The starting design is a 93-residue minibinder that lays its third and fourth helices against tubulin-specific chaperone D from Cactaceae (the target sequence may be a single domain). Nothing here is measured: every structure and outcome is a computed prediction.

Target: MQSHAAAFCAGVLDSIKVELKGSKDFSKLYSGIAILGFIASISEPVNTEAFAHLLSFLGHRYPKIRKASAEQVYLVLLQNGNLVSEDKMEKALEIISETCWEGGIEEAKQQRLQLYEIAGLDPGPILKSTSTIPSRDGDRKQAVSDENASYAALVESTGF

Starting binder: RRPRRRFFRRLFREYAGEDFSEEFAEAAAEFAENPRKEKFFEKTFPLIFRIFRRVISKFAEKNGGKISPDDYSEFFSFFIGLLFAIFRRFLRQ

In silico complex, binder last:
Amino acid sequence: MQSHAAAFCAGVLDSIKVELKGSKDFSKLYSGIAILGFIASISEPVNTEAFAHLLSFLGHRYPKIRKASAEQVYLVLLQNGNLVSEDKMEKALEIISETCWEGGIEEAKQQRLQLYEIAGLDPGPILKSTSTIPSRDGDRKQAVSDENASYAALVESTGF
Amino acid sequence: RRPRRRFFRRLFREYAGEDFSEEFAEAAAEFAENPRKEKFFEKTFPLIFRIFRRVISKFAEKNGGKISPDDYSEFFSFFIGLLFAIFRRFLRQ
Repeated sequence: MQSHAAAFCAGVLDSIKVELKGSKDFSKLYSGIAILGFIASISEPVNTEAFAHLLSFLGHRYPKIRKASAEQVYLVLLQNGNLVSEDKMEKALEIISETCWEGGIEEAKQQRLQLYEIAGLDPGPILKSTSTIPSRDGDRKQAVSDENASYAALVESTGF
Repeated sequence: RRPRRRFFRRLFREYAGEDFSEEFAEAAAEFAENPRKEKFFEKTFPLIFRIFRRVISKFAEKNGGKISPDDYSEFFSFFIGLLFAIFRRFLRQ
């Protein structure tokens, strides 16, 4: 009997949503993506909710974060065959691997919608709850800080 | 280099306690051999530990403000598993 595993994963998911909401800190965003991927890969029953939140970052305002999310989604799909139906898996992997996630945000959002549809997930509640731009300090595209740029370079050098 | 190995080994032992294993020690050694991965860990660990404390706090709130030593130990084991799953993604090579 797995008495507390589900409670742990649900608690982690709730906490990471709080930590990531409105965050401009790349260390939090990259770590959150990895944590969401972990939950989505192996943690029933919350894996579907974690996957839905991970997909939301495919349309994040920061191109580097969209790319990191896409890489994590790809790994999750390979590790958990239950998130999309078997007959739709090839299409999902194709969308992930062939979209330029660092390109235009509108194309990324369109491809993200296709992935929600393939997974049988309703993006409305998730995108509403993860609409993460704080009112004033996030209402414009933020220049990437030197620390965030350094952190992104670190992540890319490790293959994250 | 060897001081970094001892630092990470000590850190994992502190959090794992009696559950510390050679698998954890090998992960720590791999972080010590790659300064870039060590720097990533140093920036990420405070976040992950803060998340763990919130999970513990929310669980205790549902149980009258307390968490038993057995329940804490179980959540700690899950936390360590999460930590190592994250490390393995960064230690693939």

The binder's Ile51, Val55, Phe75, Phe78 and Leu82 cover a largely nonpolar patch around target Phe8, Val12 and Phe38. Its Arg50 and Arg54 form salt bridges with target Glu19, while its third helix also reaches target Tyr151, Leu154 and Val155. Each variant is built on and compared with the baseline, the best design so far.

What happens when the binder takes I51L and E74L?

Prediction: Affinity falls sharply. Ile51 lies against target Val12, Ser15 and Ile16, and Glu74 hydrogen-bonds to target Ser3. The variant cannot be placed reliably, so its contacts explain nothing.

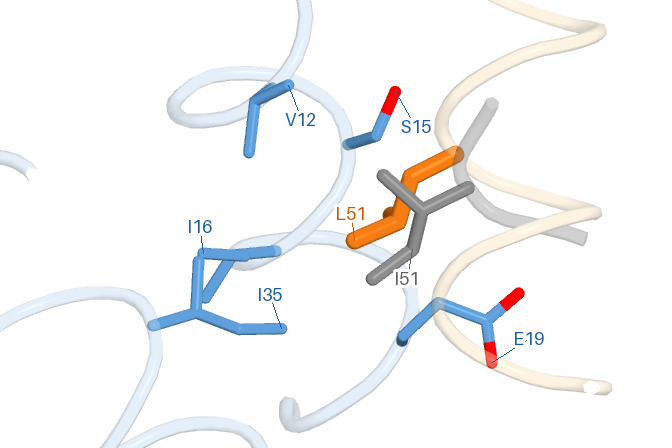
I51L near target Val12, Ser15 and Ile16, with the old side chain gray, the new one orange and target residues blue. Throughout, dashed lines are the polar contacts of just the one model drawn; the description keeps to bonds found in a majority of the models.

How do K37D and F79M fare?

Prediction: The pair is expected to reduce affinity greatly. Lys37 only grazes target Thr158, whereas Phe79 rests on target Phe8. Losing that ring contact may matter, but the variant's placement is too uncertain to tell.

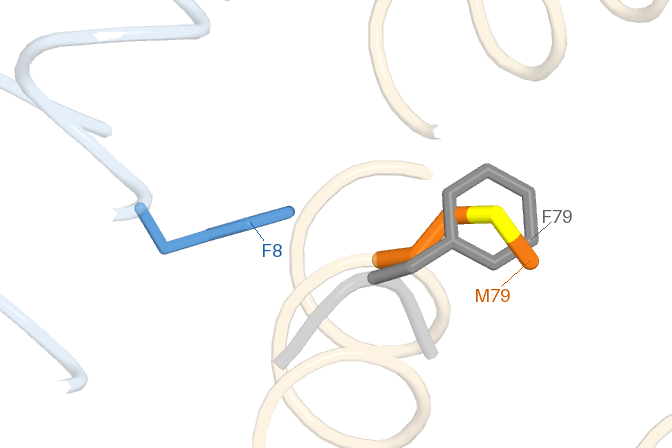
F79M beside target Phe8.

What about D71V with R89V?

Prediction: Affinity rises, and this becomes the baseline. Val71 gives up aspartate's hydrogen bond to target His4 but stays against it. Val89 trades arginine's hydrogen bond to target Gln79 for contact with target Tyr30 and Ala34, a surface that plausibly suits a small nonpolar group. The binder shifts, losing its salt bridge to target Glu147 and pairing its Arg92 with target Glu71.

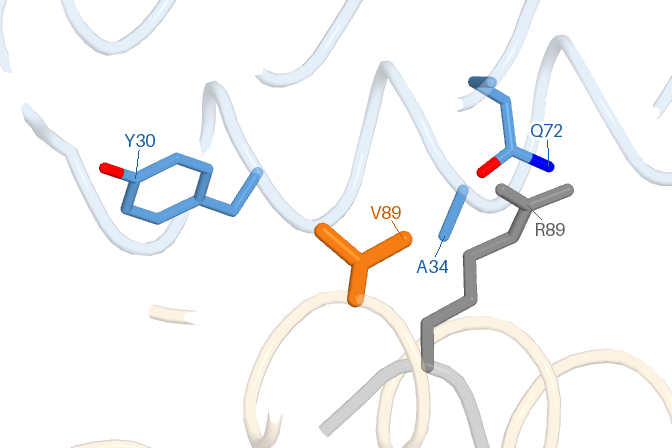
R89V near target Tyr30, Ala34 and Gln72, with the old binder laid onto the new pose.

What follows from V71F and E74L?

Prediction: A large drop in affinity. Phe71 meets target Phe8 instead of His4, and Leu74 touches target His4 and Ala5 but cannot make glutamate's hydrogen bonds to His4. Ring bulk or lost polar contact could be responsible.

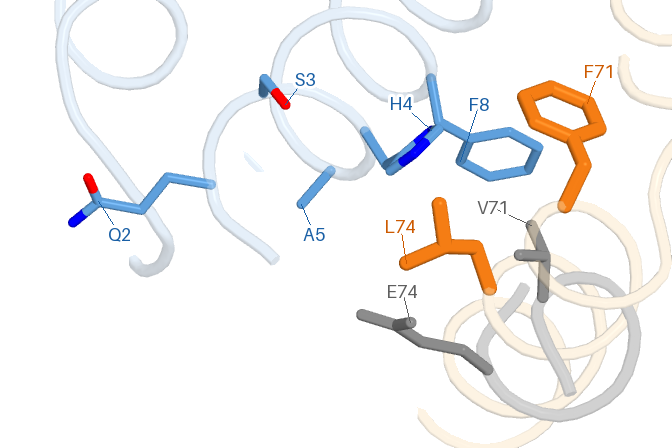
V71F and E74L near target His4, Ala5 and Phe8.

How does the binder respond to F78I and L82I?

Prediction: Together they are expected to enhance affinity, and both are carried forward. Ile78 keeps target Ala5 and Phe8 and adds Phe38. Ile82 releases target Phe8 but retains Val12, Ile35 and Phe38. Compact, branched side chains may fit better between the target's rings, even though binder Glu74 loosens from target His4.

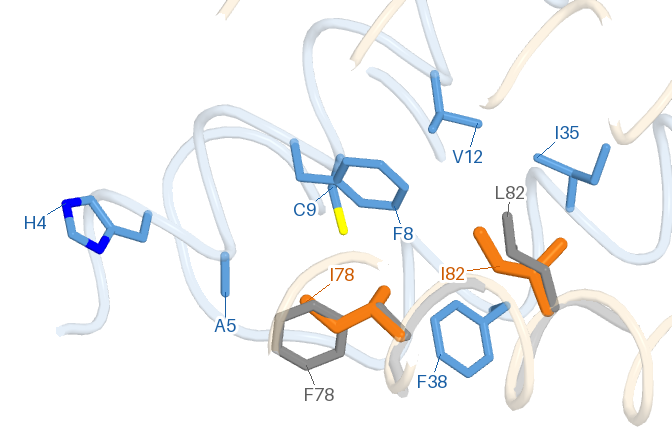
F78I and L82I among target Ala5, Phe8, Val12, Ile35 and Phe38.

What do V89Q and Q93K do?

Prediction: Affinity falls. Both positions leave target Tyr30 as the binder shifts: Gln89 meets target Phe160, and Lys93 brushes target Thr158. Losing valine's nonpolar fit and Gln93's hydrogen bond to Tyr30 may be the cost.

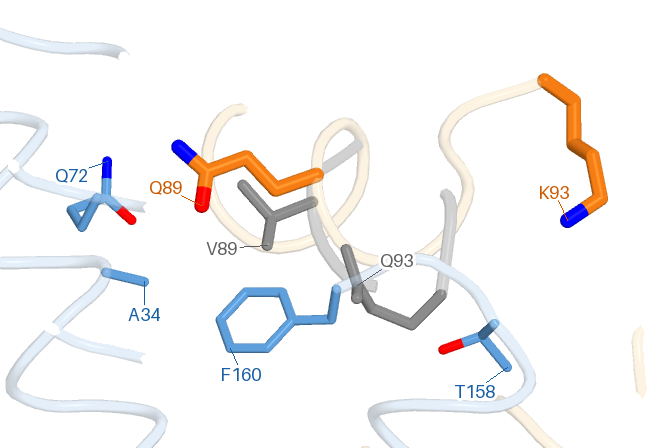
V89Q and Q93K near target Ala34, Gln72, Thr158 and Phe160, with the old binder laid onto the new pose.

And two histidines, F40H and A85H?

Prediction: These are expected to reduce affinity. His40 keeps little of phenylalanine's contact with target Ser27. His85 stays on target Phe38, as alanine does, and adds hydrogen bonds to target Gln72 and the Ala34 backbone. Yet binder Ile82 and Ile86 lose contacts, suggesting that the ring crowds its neighbors.

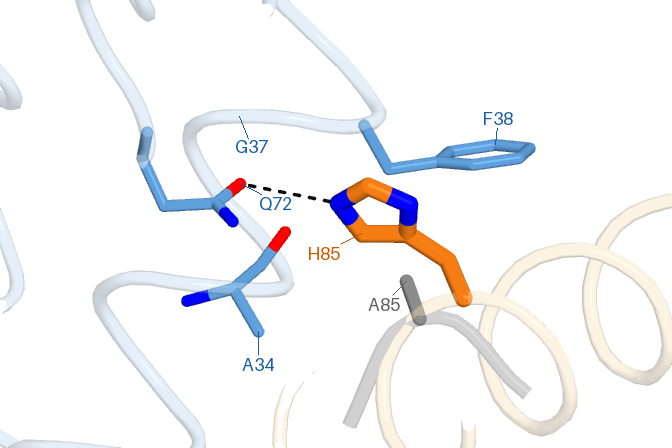
A85H near target Ala34, Phe38 and Gln72.

Where do I48F and R50Y lead?

Prediction: Affinity falls steeply. Phe48 presses on target Ile35, which isoleucine only skims. Tyr50 loses arginine's salt bridge to target Glu19, and binder Arg54 loses its hydrogen bond to target Ser15. Added bulk, weaker polar pairing or both may contribute.

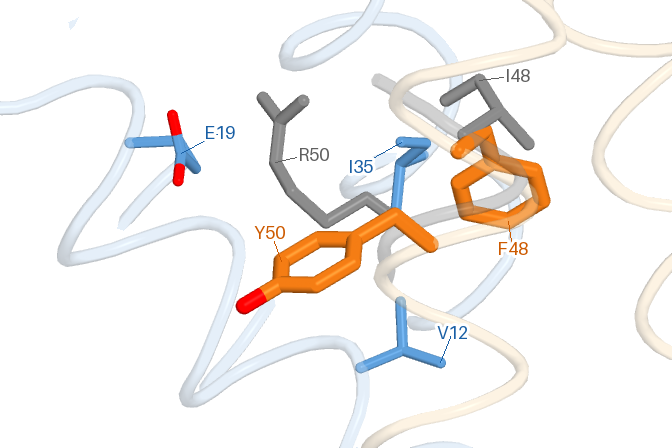
I48F and R50Y near target Val12, Glu19 and Ile35.

What comes of L47Y with I82K?

Prediction: The variant loses much of its affinity and has no dependable placement. Leu47 lies along target Glu19 and Lys28, and Ile82 against target Val12, Ile35 and Phe38. A charge in that nonpolar pocket is a plausible culprit, though the tyrosine may contribute.

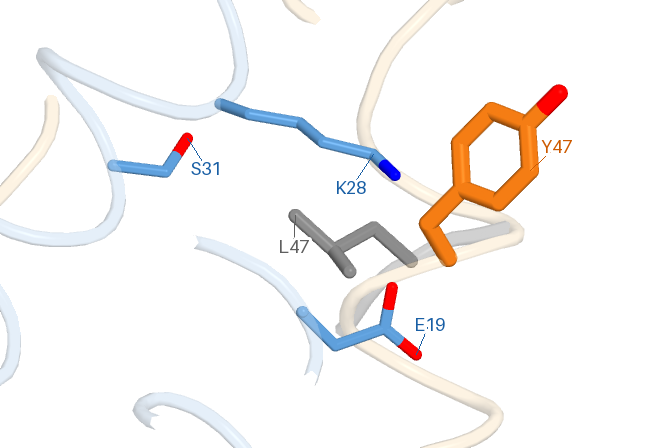
L47Y near target Glu19, Lys28 and Ser31, with the variant laid onto the earlier design's pose.

What is the effect of K43F and R54E?

Prediction: Affinity falls. Phe43 cannot keep lysine's salt bridge to target Asp25. Glu54 loses arginine's bonds to target Ser15 and Glu19, and its negative charge may be repelled by Glu19.

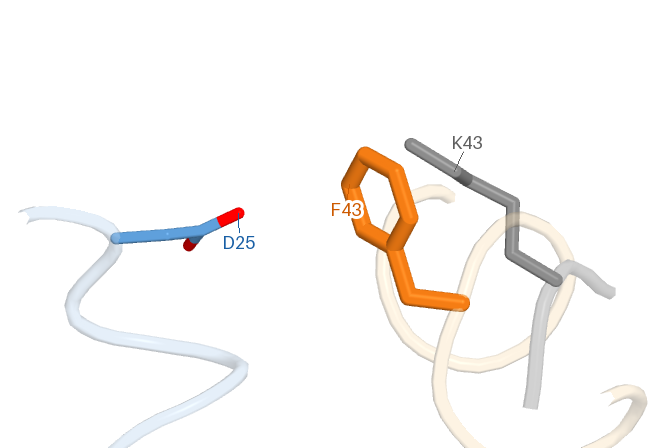
K43F beside target Asp25, with the old binder laid onto the new pose.

How do F40M and F90L compare?

Prediction: Affinity stays about level, and the baseline stands. Met40 keeps target Ser27, adding a backbone hydrogen bond to it and contact with target Tyr30. Leu90 retains Tyr30 but leaves Ser27. Neither position appears to need an aromatic ring.

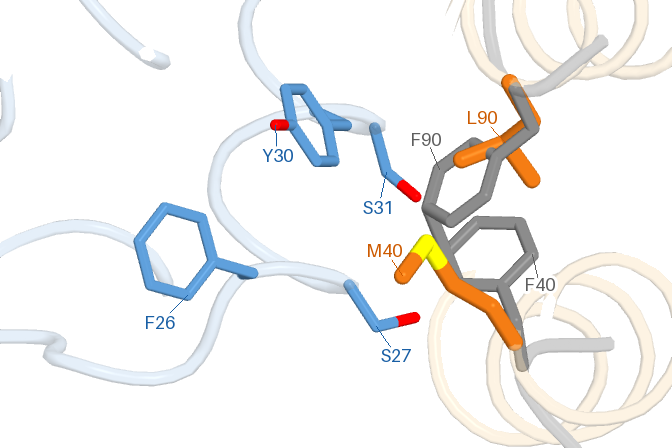
F40M and F90L near target Ser27 and Tyr30.

What if the changes are K43G and R50N?

Prediction: Affinity is essentially unchanged, so neither is kept. The salt bridges to target Asp25 and Glu19 that Lys43 and Arg50 provide disappear, while binder Thr44 gains a hydrogen bond to target Ser27. Both bridges seem dispensable here, so their loss alone probably does not explain the earlier declines.

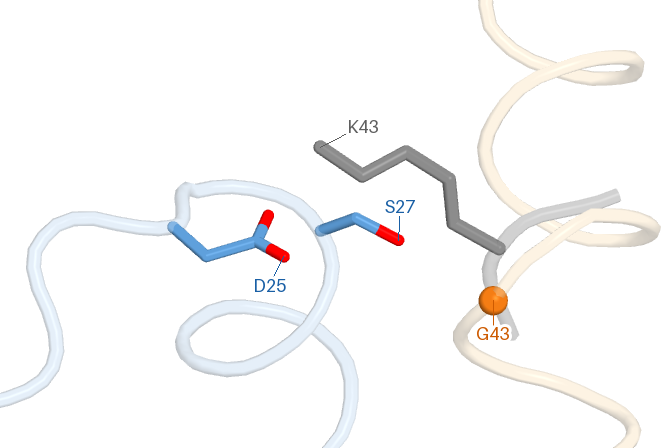
K43G near target Asp25 and Ser27.

How do I51N and E74P play out?

Prediction: They are expected to reduce affinity severely. Polar Asn51 abandons isoleucine's contacts with target Val12 and Ser15. Pro74 replaces a glutamate only lightly touching the target, but proline can distort a helix. The binder shifts, and its Arg50 and Arg54 lose polar contacts.

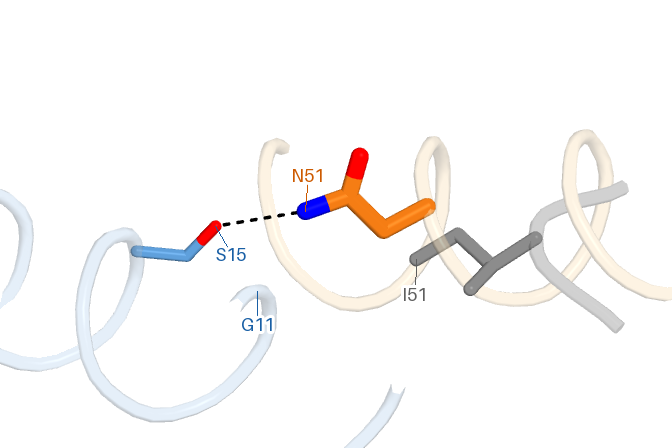
I51N near target Gly11 and Ser15, with the old binder laid onto the new pose.

What about I51L paired with A85V?

Prediction: Affinity plunges. Ile51 sits on target Val12 and Ser15, and Ala85 on target Phe38, but the variant has no trustworthy pose. Every replacement of Ile51 has accompanied a large predicted loss, suggesting that its shape matters, although none is tested alone.

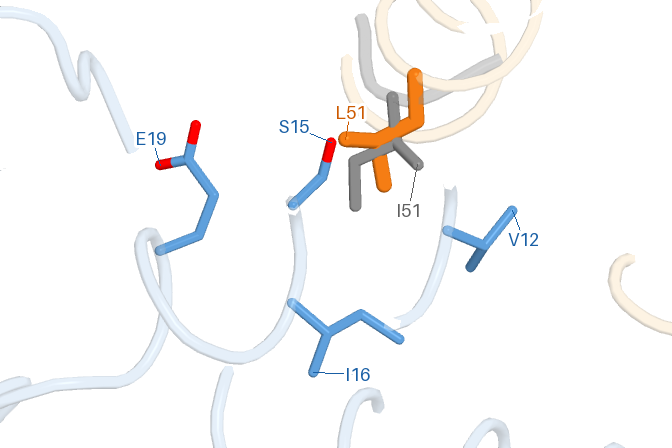
I51L near target Val12, Ser15, Ile16 and Glu19.

What results from E30A and I86V?

Prediction: Affinity rises, giving a new baseline. Binder position 30 makes no lasting target contact either way, and Val86 touches target Ser31, Ala34 and Ile35 just as isoleucine does. Binder Lys43 and Thr44 gain hydrogen bonds to target Ser27, while binder Phe90 loses contact. The smaller valine may allow closer seating, but the credit cannot be separated.

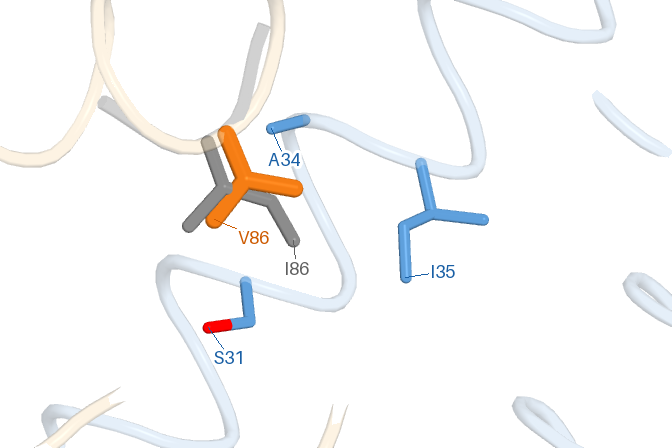
I86V against target Ser31, Ala34 and Ile35.

How does the binder fare with F8L and F79L?

Prediction: Affinity declines. The binder's own Phe8 has no stable target contact, and Phe79 merely brushes target Phe8; neither leucine engages the target. These contacts explain little, though the rings might support the binder's fold.

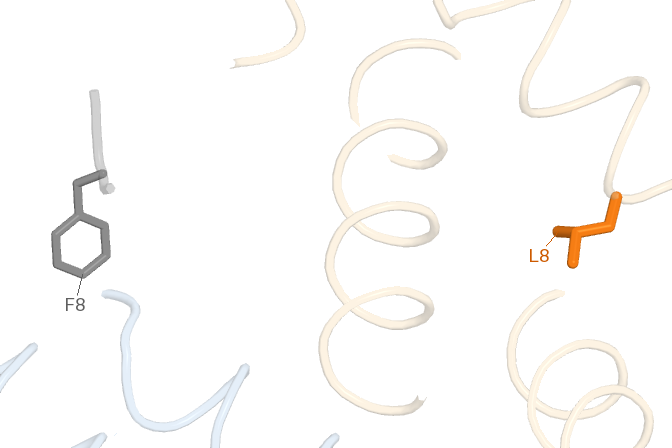
The binder's F8L, with the old binder laid onto the new pose and no target residue close enough to draw.

What do R1S and L47W bring?

Prediction: The pair is expected to reduce affinity. Position 1 stays clear of the target. Trp47 keeps leucine's contacts with target Glu19 and Lys28, adds Ile16 and Ser31, and hydrogen-bonds to Glu19. However, binder Ile51 loses target Ile16, and the hydrogen bonds to target Ser27 vanish, so the large ring may displace its neighbors.

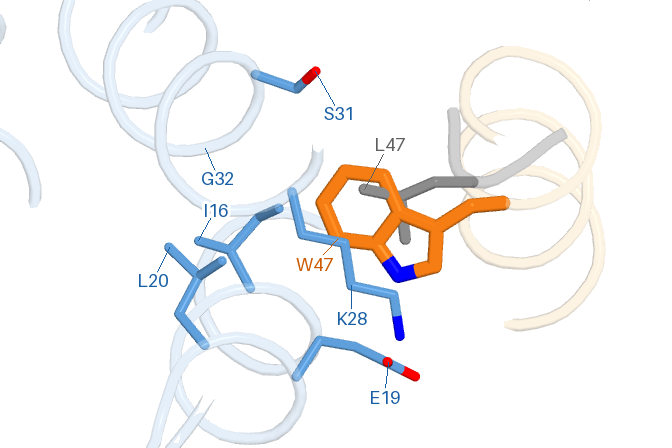
L47W among target Ile16, Glu19, Lys28 and Ser31.

The best design overall carries E30A, D71V, F78I, L82I, I86V and R89V. Its predicted affinity is far above that of the start, and its interface is modelled with confidence.

Final binder: RRPRRRFFRRLFREYAGEDFSEEFAEAAAAFAENPRKEKFFEKTFPLIFRIFRRVISKFAEKNGGKISPDVYSEFFSIFIGILFAVFRVFLRQ

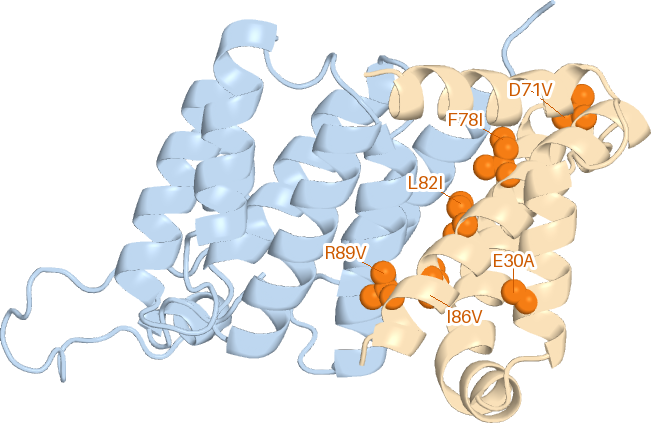
The final complex, with the target pale blue, the binder pale orange and side chains that differ from the start as orange spheres.

So what does this target want from a binder?

The predictions favor compact, branched nonpolar side chains across the center: binder Ile51 and Val55 over target Val12, Ile78 and Ile82 around target Phe8, Ile35 and Phe38, and Val86 and Val89 by target Ala34. They also favor keeping Leu47, a small Ala85, Phe79, and Val71 beside target His4. At the rim, the favored design has Arg54 bonding to target Ser15 and Glu19, Gln93 to target Tyr30, and Arg92 to target Glu71. Binder positions 40 and 90 appear to accept methionine and leucine, and 43 and 50 smaller, uncharged residues.

Since every change comes paired, the cautions are inferences. The predictions disfavor replacing Ile51, placing a charge at 82 or an acid at 54, putting leucine or proline at 74, and adding rings at 47, 48, 50, 71 or 85, even where a ring makes new contacts.